User: I have a minibinder for a GNAT family acetyltransferase from Spiroplasma.

Target: MEGINFRAVFNVDNKLFFDALLVRKKVFVDEQNVDITEEIDDFDDKAYHVVGYLLNEAVCCARIYSNDNKWYWGRIAVLGKYRGKKIGNKLMDFLKDFSKKELSLHEVYIHAQNYAVNFYEKNGFKKISDVYMDTNIEHVDMKLLIENED

Starting design: QPPSDPDSFSEVRRRLYRIIVRLWEMITELAREGGDGRAEYERFIELLEEFMRLFEEALEEEFRFFQ

Folding the sequences together gives this model.
Amino acid sequence: MEGINFRAVFNVDNKLFFDALLVRKKVFVDEQNVDITEEIDDFDDKAYHVVGYLLNEAVCCARIYSNDNKWYWGRIAVLGKYRGKKIGNKLMDFLKDFSKKELSLHEVYIHAQNYAVNFYEKNGFKKISDVYMDTNIEHVDMKLLIENED
Amino acid sequence: QPPSDPDSFSEVRRRLYRIIVRLWEMITELAREGGDGRAEYERFIELLEEFMRLFEEALEEEFRFFQ
Repeated sequence: MEGINFRAVFNVDNKLFFDALLVRKKVFVDEQNVDITEEIDDFDDKAYHVVGYLLNEAVCCARIYSNDNKWYWGRIAVLGKYRGKKIGNKLMDFLKDFSKKELSLHEVYIHAQNYAVNFYEKNGFKKISDVYMDTNIEHVDMKLLIENED
Repeated sequence: QPPSDPDSFSEVRRRLYRIIVRLWEMITELAREGGDGRAEYERFIELLEEFMRLFEEALEEEFRFFQ
């Protein structure tokens, strides 16, 4: 497995955000047929954007944002040609470490697509809702507790 | 005069991406208004990918030239 380099940057006025936006477009819009106007929301300019790079190619992304006094991971995507290579698990490890060390978070939430629930459970998330529809895709809300040693 | 080290390019890069943010915000609003805005947003994203590649390559060439 080739080495993957993760970076995180706050706000949108940077290259990393637009690398993430391109990954999001390829996965959510092109592959999953999410309407592009629904993929765009008002959280991007107050979020931490995360991208994983193989060499100089952006291959996965996520974002971390606060809403209504809760912190969320969202827009989690791995380009199709890079799936099955444990990149998703490495992204989870980076997100946990960043959330703990840089943001001092004790818990995070996701609006998980239902097909990915088992992946998130293997990464420590627990379901906290019933299945619901959003953007014509089934979702389940999930929560992760982050252990802090302070 | 062109900058002589890679740190001097960080302000140029930042200013450019601030302009790109302004364009992105404008075309996003057009997409939300409907009509042809969605198609224009998709074209913007395609052009953005090519532009970013060329821009970053040009910055790297300028840095090497001034070594």

How does it sit?

Expert: The structures and binding effects here are all computed predictions and may be mistaken. Two binder helices lie against a mostly helical patch of the target. On the first, Y17, I20, V21 and W24 gather around target F18, and R32 pairs with target D42. On the second, Y41, I45, L48 and M52 cover target I36, I40, L21 and F18, while R38 and E49 form salt bridges with target D35 and K26. This design begins as the running best, on which each trial is built and against which it is judged.

User: Is the variant with V21S, T28Q and F55Y going to bind the target worse?

Expert: Yes, far worse by prediction, with no reliable placement on the target. Binder V21 touches target V12, D13 and F18, T28 touches target I40, and F55 has no regular partner. Serine may be too small and polar for its spot, but no substitution is isolated.

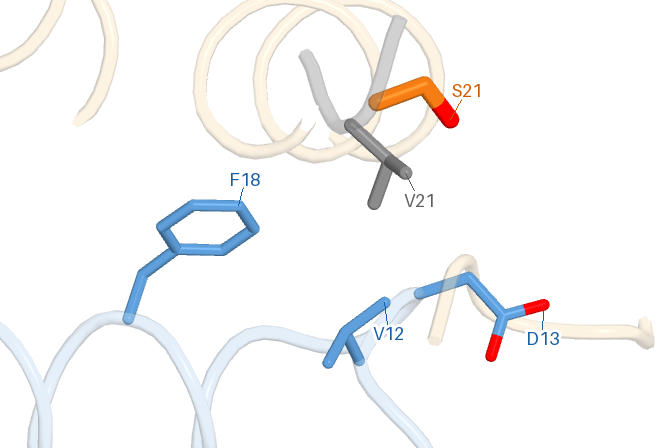
V21S near target V12, D13 and F18, overlaid on the earlier pose, with the old side chain gray, the new one orange and the target blue. The close-ups each come from a single predicted structure, whose polar contacts are dashed; the description keeps to bonds found in a majority of the models.

User: Assess whether Y41W, E42Q and F55Y are likely to gain or lose affinity.

Expert: Likely to lose a great deal, and the binding mode becomes uncertain. Binder Y41 rests against target I36 and I40, while E42 only grazes that I36. Tryptophan's larger ring may not fit there.

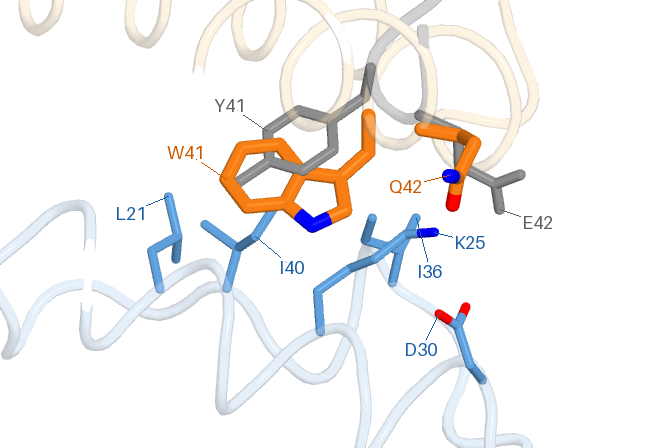
Y41W and E42Q overlaid on the earlier pose, near target K25, I36 and I40.

User: I20V, V21E and M52F: keep or toss, binding-wise?

Expert: Toss; predicted binding worsens sharply, and no convincing complex emerges. All three original side chains touch target F18. Shortening one, charging another and stiffening the third plausibly spoils the nonpolar enclosure around that ring.

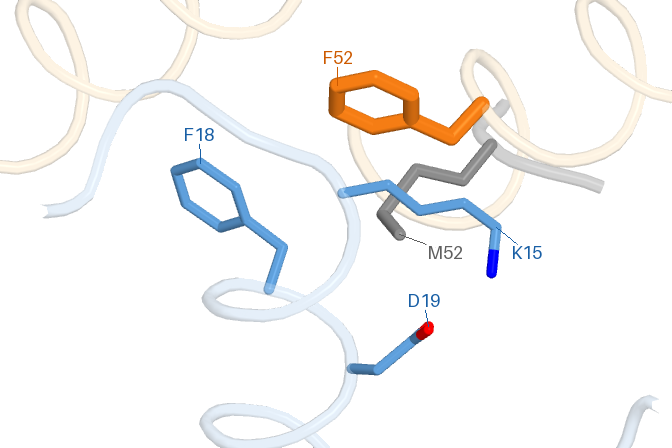
M52F overlaid on the earlier pose, beside target K15, F18 and D19.

User: Should I expect R32K, I45Q and M52Q to boost binding?

Expert: No, expect a steep decline, with the docking in doubt. Binder I45 meets target L21 and K25, and M52 meets target F18, so the glutamines put polar amides on largely greasy surfaces. Lysine keeps the charge that R32 offers target D42, but has less reach.

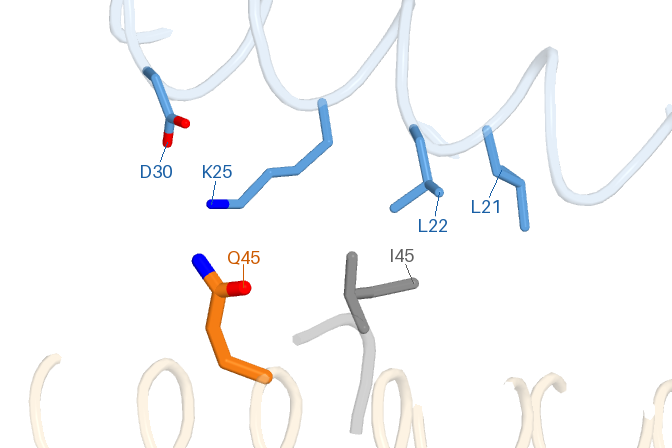
I45Q among target L21, L22, K25 and D30.

User: State how Y17V, L23S and A31H alter the interaction with the target.

Expert: The predicted interaction is greatly diminished, and its geometry is unclear. Binder Y17 spans target N14, K15 and F18, which a short valine probably cannot do. L23 has no regular partner and A31 merely brushes target T37, though replacing either could also matter.

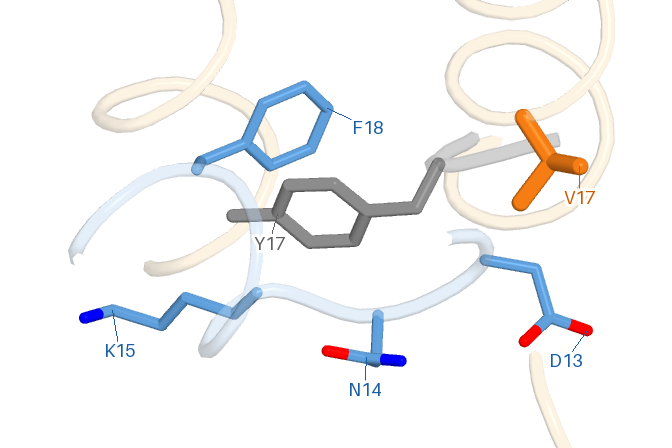
Y17V beside target D13, N14, K15 and F18.

User: Do I20S, R32L and Y41F render the binder less effective?

Expert: Yes, much less effective in the model, which cannot place it with confidence. Serine removes nonpolar bulk beside target F18, leucine cannot form a salt bridge with target D42, and phenylalanine drops the hydroxyl from the ring over target I36 and I40. Any of these could contribute.

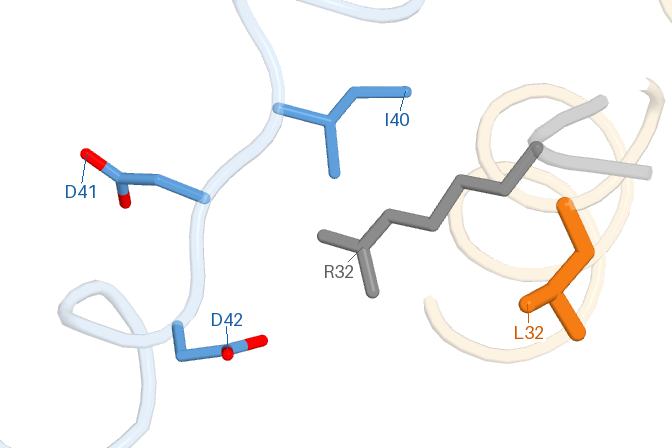
R32L overlaid on the earlier pose, near target I40, D41 and D42.

User: Is the variant with just Y41W and F55Y going to bind worse?

Expert: Yes, it is predicted to be far worse, again without a dependable pose. E42Q is therefore not needed for such a drop. Since binder F55 makes no lasting contact, suspicion falls on the tryptophan crowding target I36 and I40.

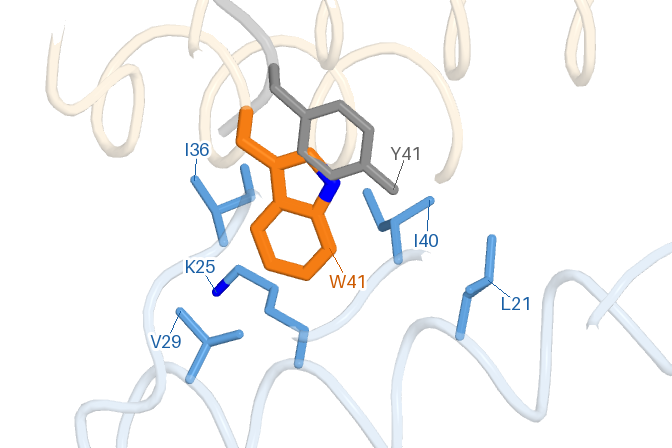
Y41W near target L21, K25, I36 and I40.

User: Are T28Q, I45F and F55Y likely to gain or lose affinity?

Expert: Likely to gain a great deal, and this becomes the running best. Binder F45 keeps the isoleucine's contacts with target L21 and K25 and extends to I36 and I40, so the ring seems to join two nonpolar patches. Q28 trades contact with target I40 for a hydrogen bond to target D45, and Y55 reaches target K15. Elsewhere, Y17 gains a hydrogen bond to the backbone of target N14, while V21 loses its contacts.

T28Q and F55Y also accompany V21S in the first trial, so they guarantee nothing. I45F is a plausible driver, but is not tested alone.

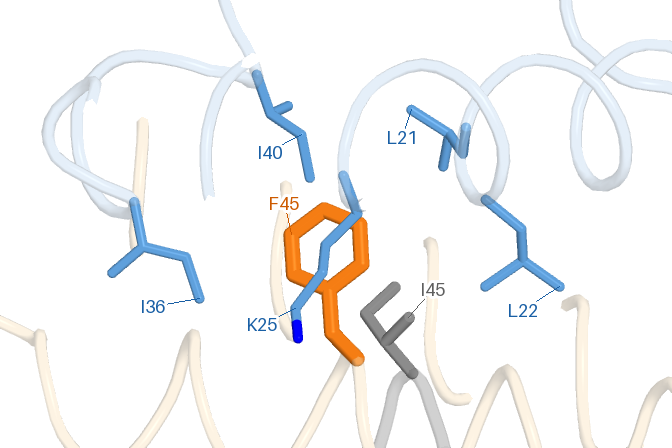
I45F among target L21, K25, I36 and I40.

User: I27W, F44W and E49M: keep or toss?

Expert: Toss; modelled binding falls heavily, with no trustworthy pose. Binder F44 already sits against target L21 and I40, and I27 skims that I40, so two tryptophans may overfill the space. Methionine also removes the charge of E49, which lies at the edge of target L22.

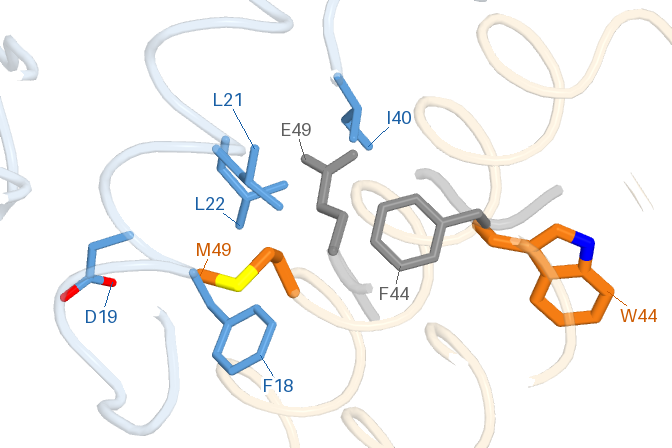
F44W and E49M overlaid on the earlier pose, near target L21, L22 and I40.

User: Should I expect a boost from Y41R, E42A and F45D?

Expert: No, expect a large decline and an unsettled pose. All three original residues touch target I36, and both rings also cover target I40. Putting charges against those isoleucines is probably costly, as they offer nothing to replace the water a charged group gives up.

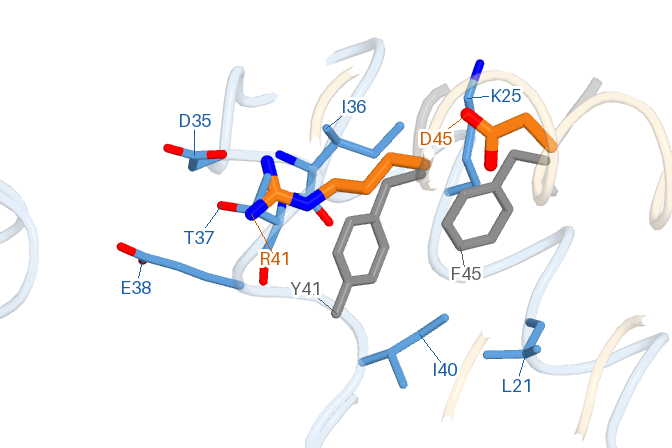
F45D and Y41R overlaid on the earlier pose, near target L21, K25, I36 and I40.

User: How do W24F, E42M and F45M alter the interaction?

Expert: It is predicted to be much diminished, and the binder shifts. Binder W24 reaches target V12, F17, F18, L21, I40 and D44, whereas F24 meets only L21, E39 and I40. M45 stays with target L21 and K25 and adds L22, but gives up I36 and I40, and M42 leaves that I36 too. The two original rings may be what holds the helices in position.

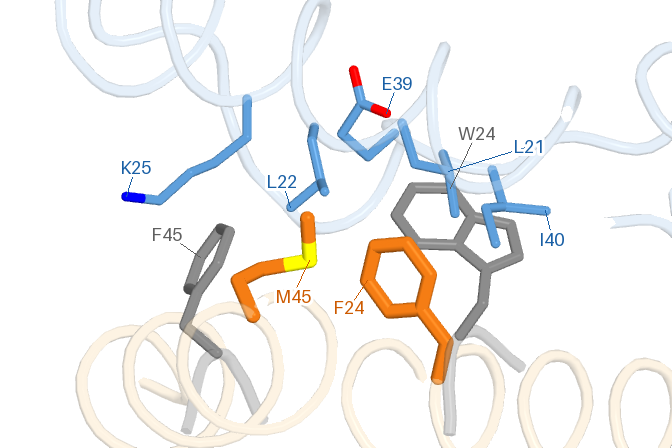
W24F and F45M near target L21, K25 and I40, with the old binder overlaid on the new pose.

User: Do A31R and L48I make the binder less effective?

Expert: Yes, far less, according to the prediction. Position 31 has no stable partner before or after. Binder I48 keeps target F18 and L22 but loses L21, and W24 loses target F18 and L21. Isoleucine branches close to the backbone and may fill this hydrophobic center less well than leucine.

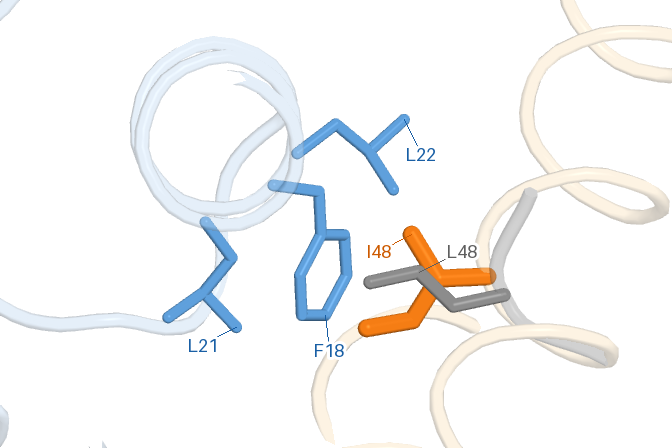
L48I facing target F18, L21 and L22.

User: Will the variant with W24F, L48V and Y55F bind worse?

Expert: Yes, worse as modelled, and the binder moves. Binder F24 retains target F18, L21 and I40, but V48 and F55 lose regular contact altogether. As in the other W24F variant, the Y17 hydrogen bond and the R38 salt bridge disappear, suggesting that the tryptophan helps set the pose.

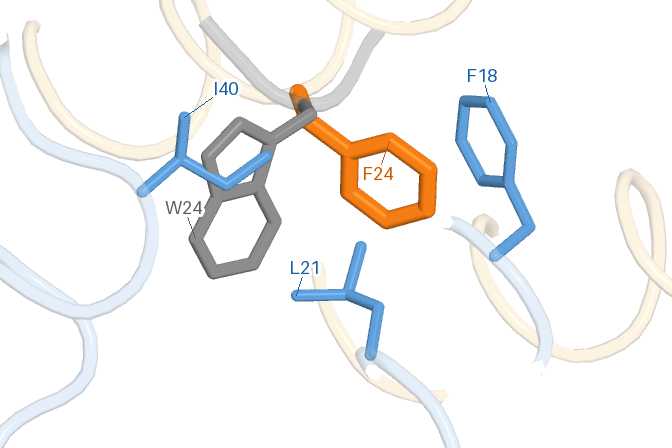
W24F near target F18, L21 and I40, with the old binder overlaid on the new pose.

User: Assess whether L48F and E56D are likely to gain or lose affinity.

Expert: Likely to gain, making this the running best. Binder F48 touches the same target F18, L21 and L22 as the leucine, perhaps filling the space more fully. D56 keeps the salt bridge to target K15 and remains near the like charge of target D19. Binder V21 also regains target F18, and E49 settles against target L22 and K25. The credit cannot be divided between the two substitutions.

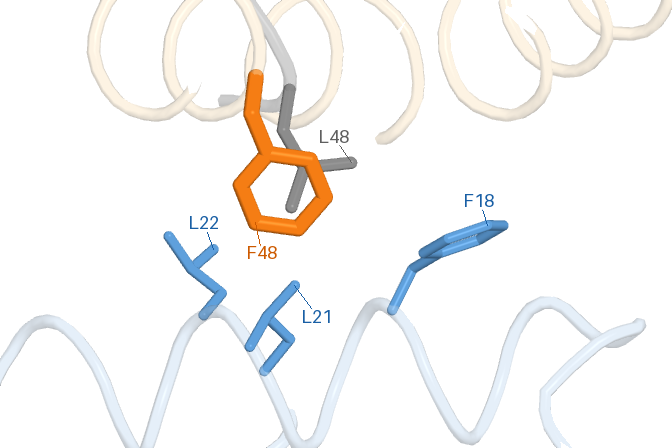
L48F facing target F18, L21 and L22.

User: Keep or toss Y17V, R38K and F44Y?

Expert: Toss; computed binding is far worse, and the placement is doubtful. Valine cannot offer the ring and hydroxyl of binder Y17, which lies along target N14, K15 and F18. Y44 brings a polar group toward target L21 and I40, and lysine may not hold target D35 as R38 does.

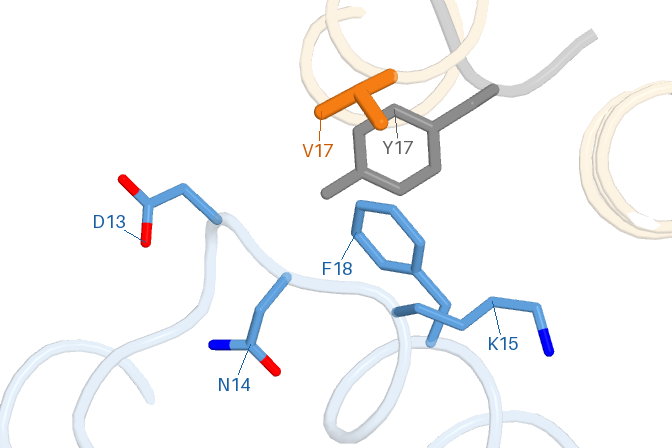
Y17V next to target N14, K15 and F18.

User: Should I expect I20M and R38K to boost binding?

Expert: No, expect a large drop. Binder M20 still touches target F18, while K38 loses the salt bridge to target D35 and only grazes I36 and T37. That loss is the visible change, but the flexible methionine could matter too.

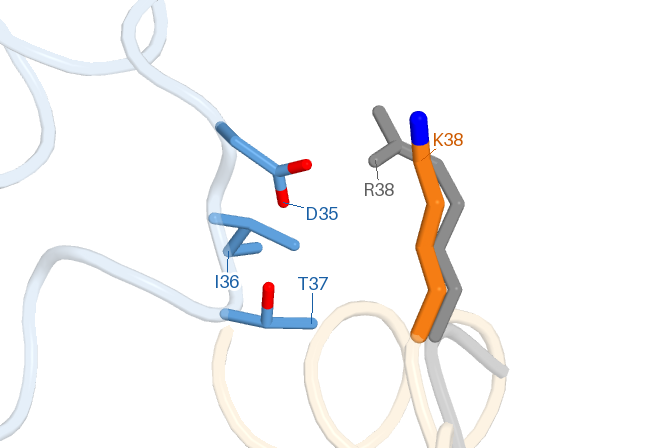
R38K near target D35, I36 and T37.

User: State how S10A, A31R and D36R alter the interaction.

Expert: The predicted interaction is enhanced, and this is now the running best. Unlike the alanine, binder R31 lies against target I40 and D41 and forms a salt bridge with D42. Position 10 stays out of contact, and loop position 36 still just brushes target T37. The added positive charge probably suits this acidic stretch. However, R31 finds no partner in the earlier L48I variant, so its value seems to depend on context.

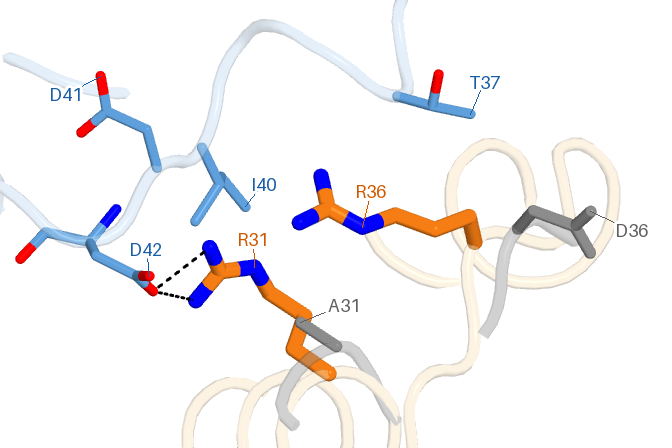
A31R and D36R near target T37, I40, D41 and D42.

User: Do R38K and M52N render the binder less effective?

Expert: No, about equally effective by prediction, so the running best stays. Binder K38 again loses target D35. N52 gives up the methionine's contacts with target F18 and D19, but keeps L22 and forms a hydrogen bond to K15. R36 gains one to the backbone of target T37. These bonds may offset the losses, and the D35 bridge appears dispensable here.

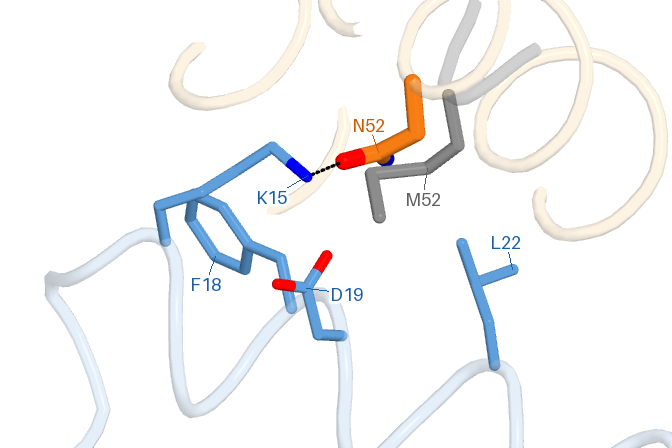
M52N near target K15, F18, D19 and L22.

User: Is the variant with I20M, G35S and E42Q going to bind worse?

Expert: Yes, it is expected to bind far worse. The local contacts explain little: binder M20 keeps target F18 and adds K15, Q42 keeps target I36, and loop position 35 has no partner either way. However, Y17 and V21 both lose target F18. Both I20M variants fare badly, so methionine may unsettle this helix, though it is never changed alone.

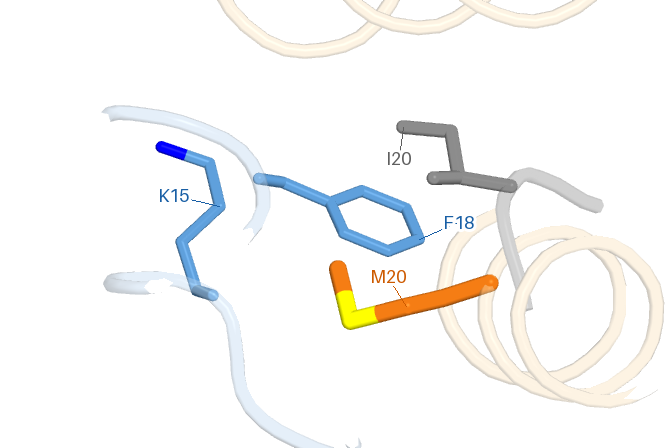
I20M beside target K15 and F18.

User: Which design comes out best overall?

Expert: The one carrying S10A, T28Q, A31R, D36R, I45F, L48F, F55Y and E56D. It is predicted to bind far better than the start, with a confidently modelled interface.

Final design: QPPSDPDSFAEVRRRLYRIIVRLWEMIQELRREGGRGRAEYERFFELFEEFMRLYDEALEEEFRFFQ

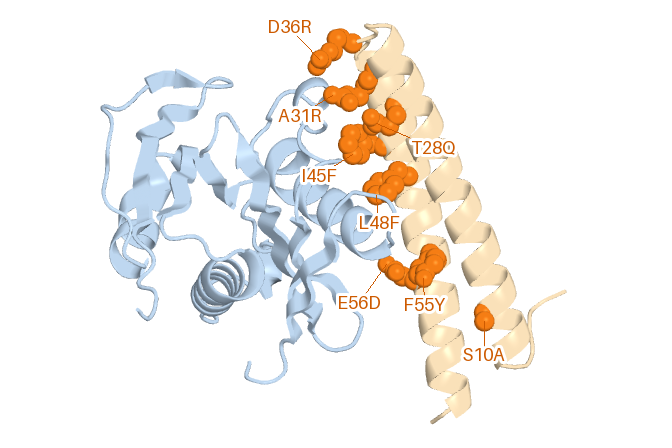
The final complex, with the target pale blue, the binder pale orange and the side chains that differ from the start as orange spheres.

User: What does this target want from a binder?

Expert: The predictions favor broad, closely fitted nonpolar cover over target F18, L21, L22, I36 and I40. Aromatic binder residues carry it: Y17 along target N14, K15 and F18, W24 between target F18 and I40, F48 over target F18, L21 and L22, and Y41, F44 and F45 across the stretch from target L21 to I36 and I40. Binder I20 and V21 complete the surroundings of target F18.

At the rim, they favor complementary charges: binder R31 and R38 toward target D42 and D35, and E49 and D56 toward target K25 and K15, with Y55 also against that K15. Position 52 can be methionine or, in one background, asparagine.

They disfavor shrinking binder Y17 or W24, replacing I20, putting polar or charged groups at 21 or 45, using isoleucine or valine at 48, and enlarging 41 or 44 to tryptophan. Since every trial combines substitutions, each of these preferences is an inference.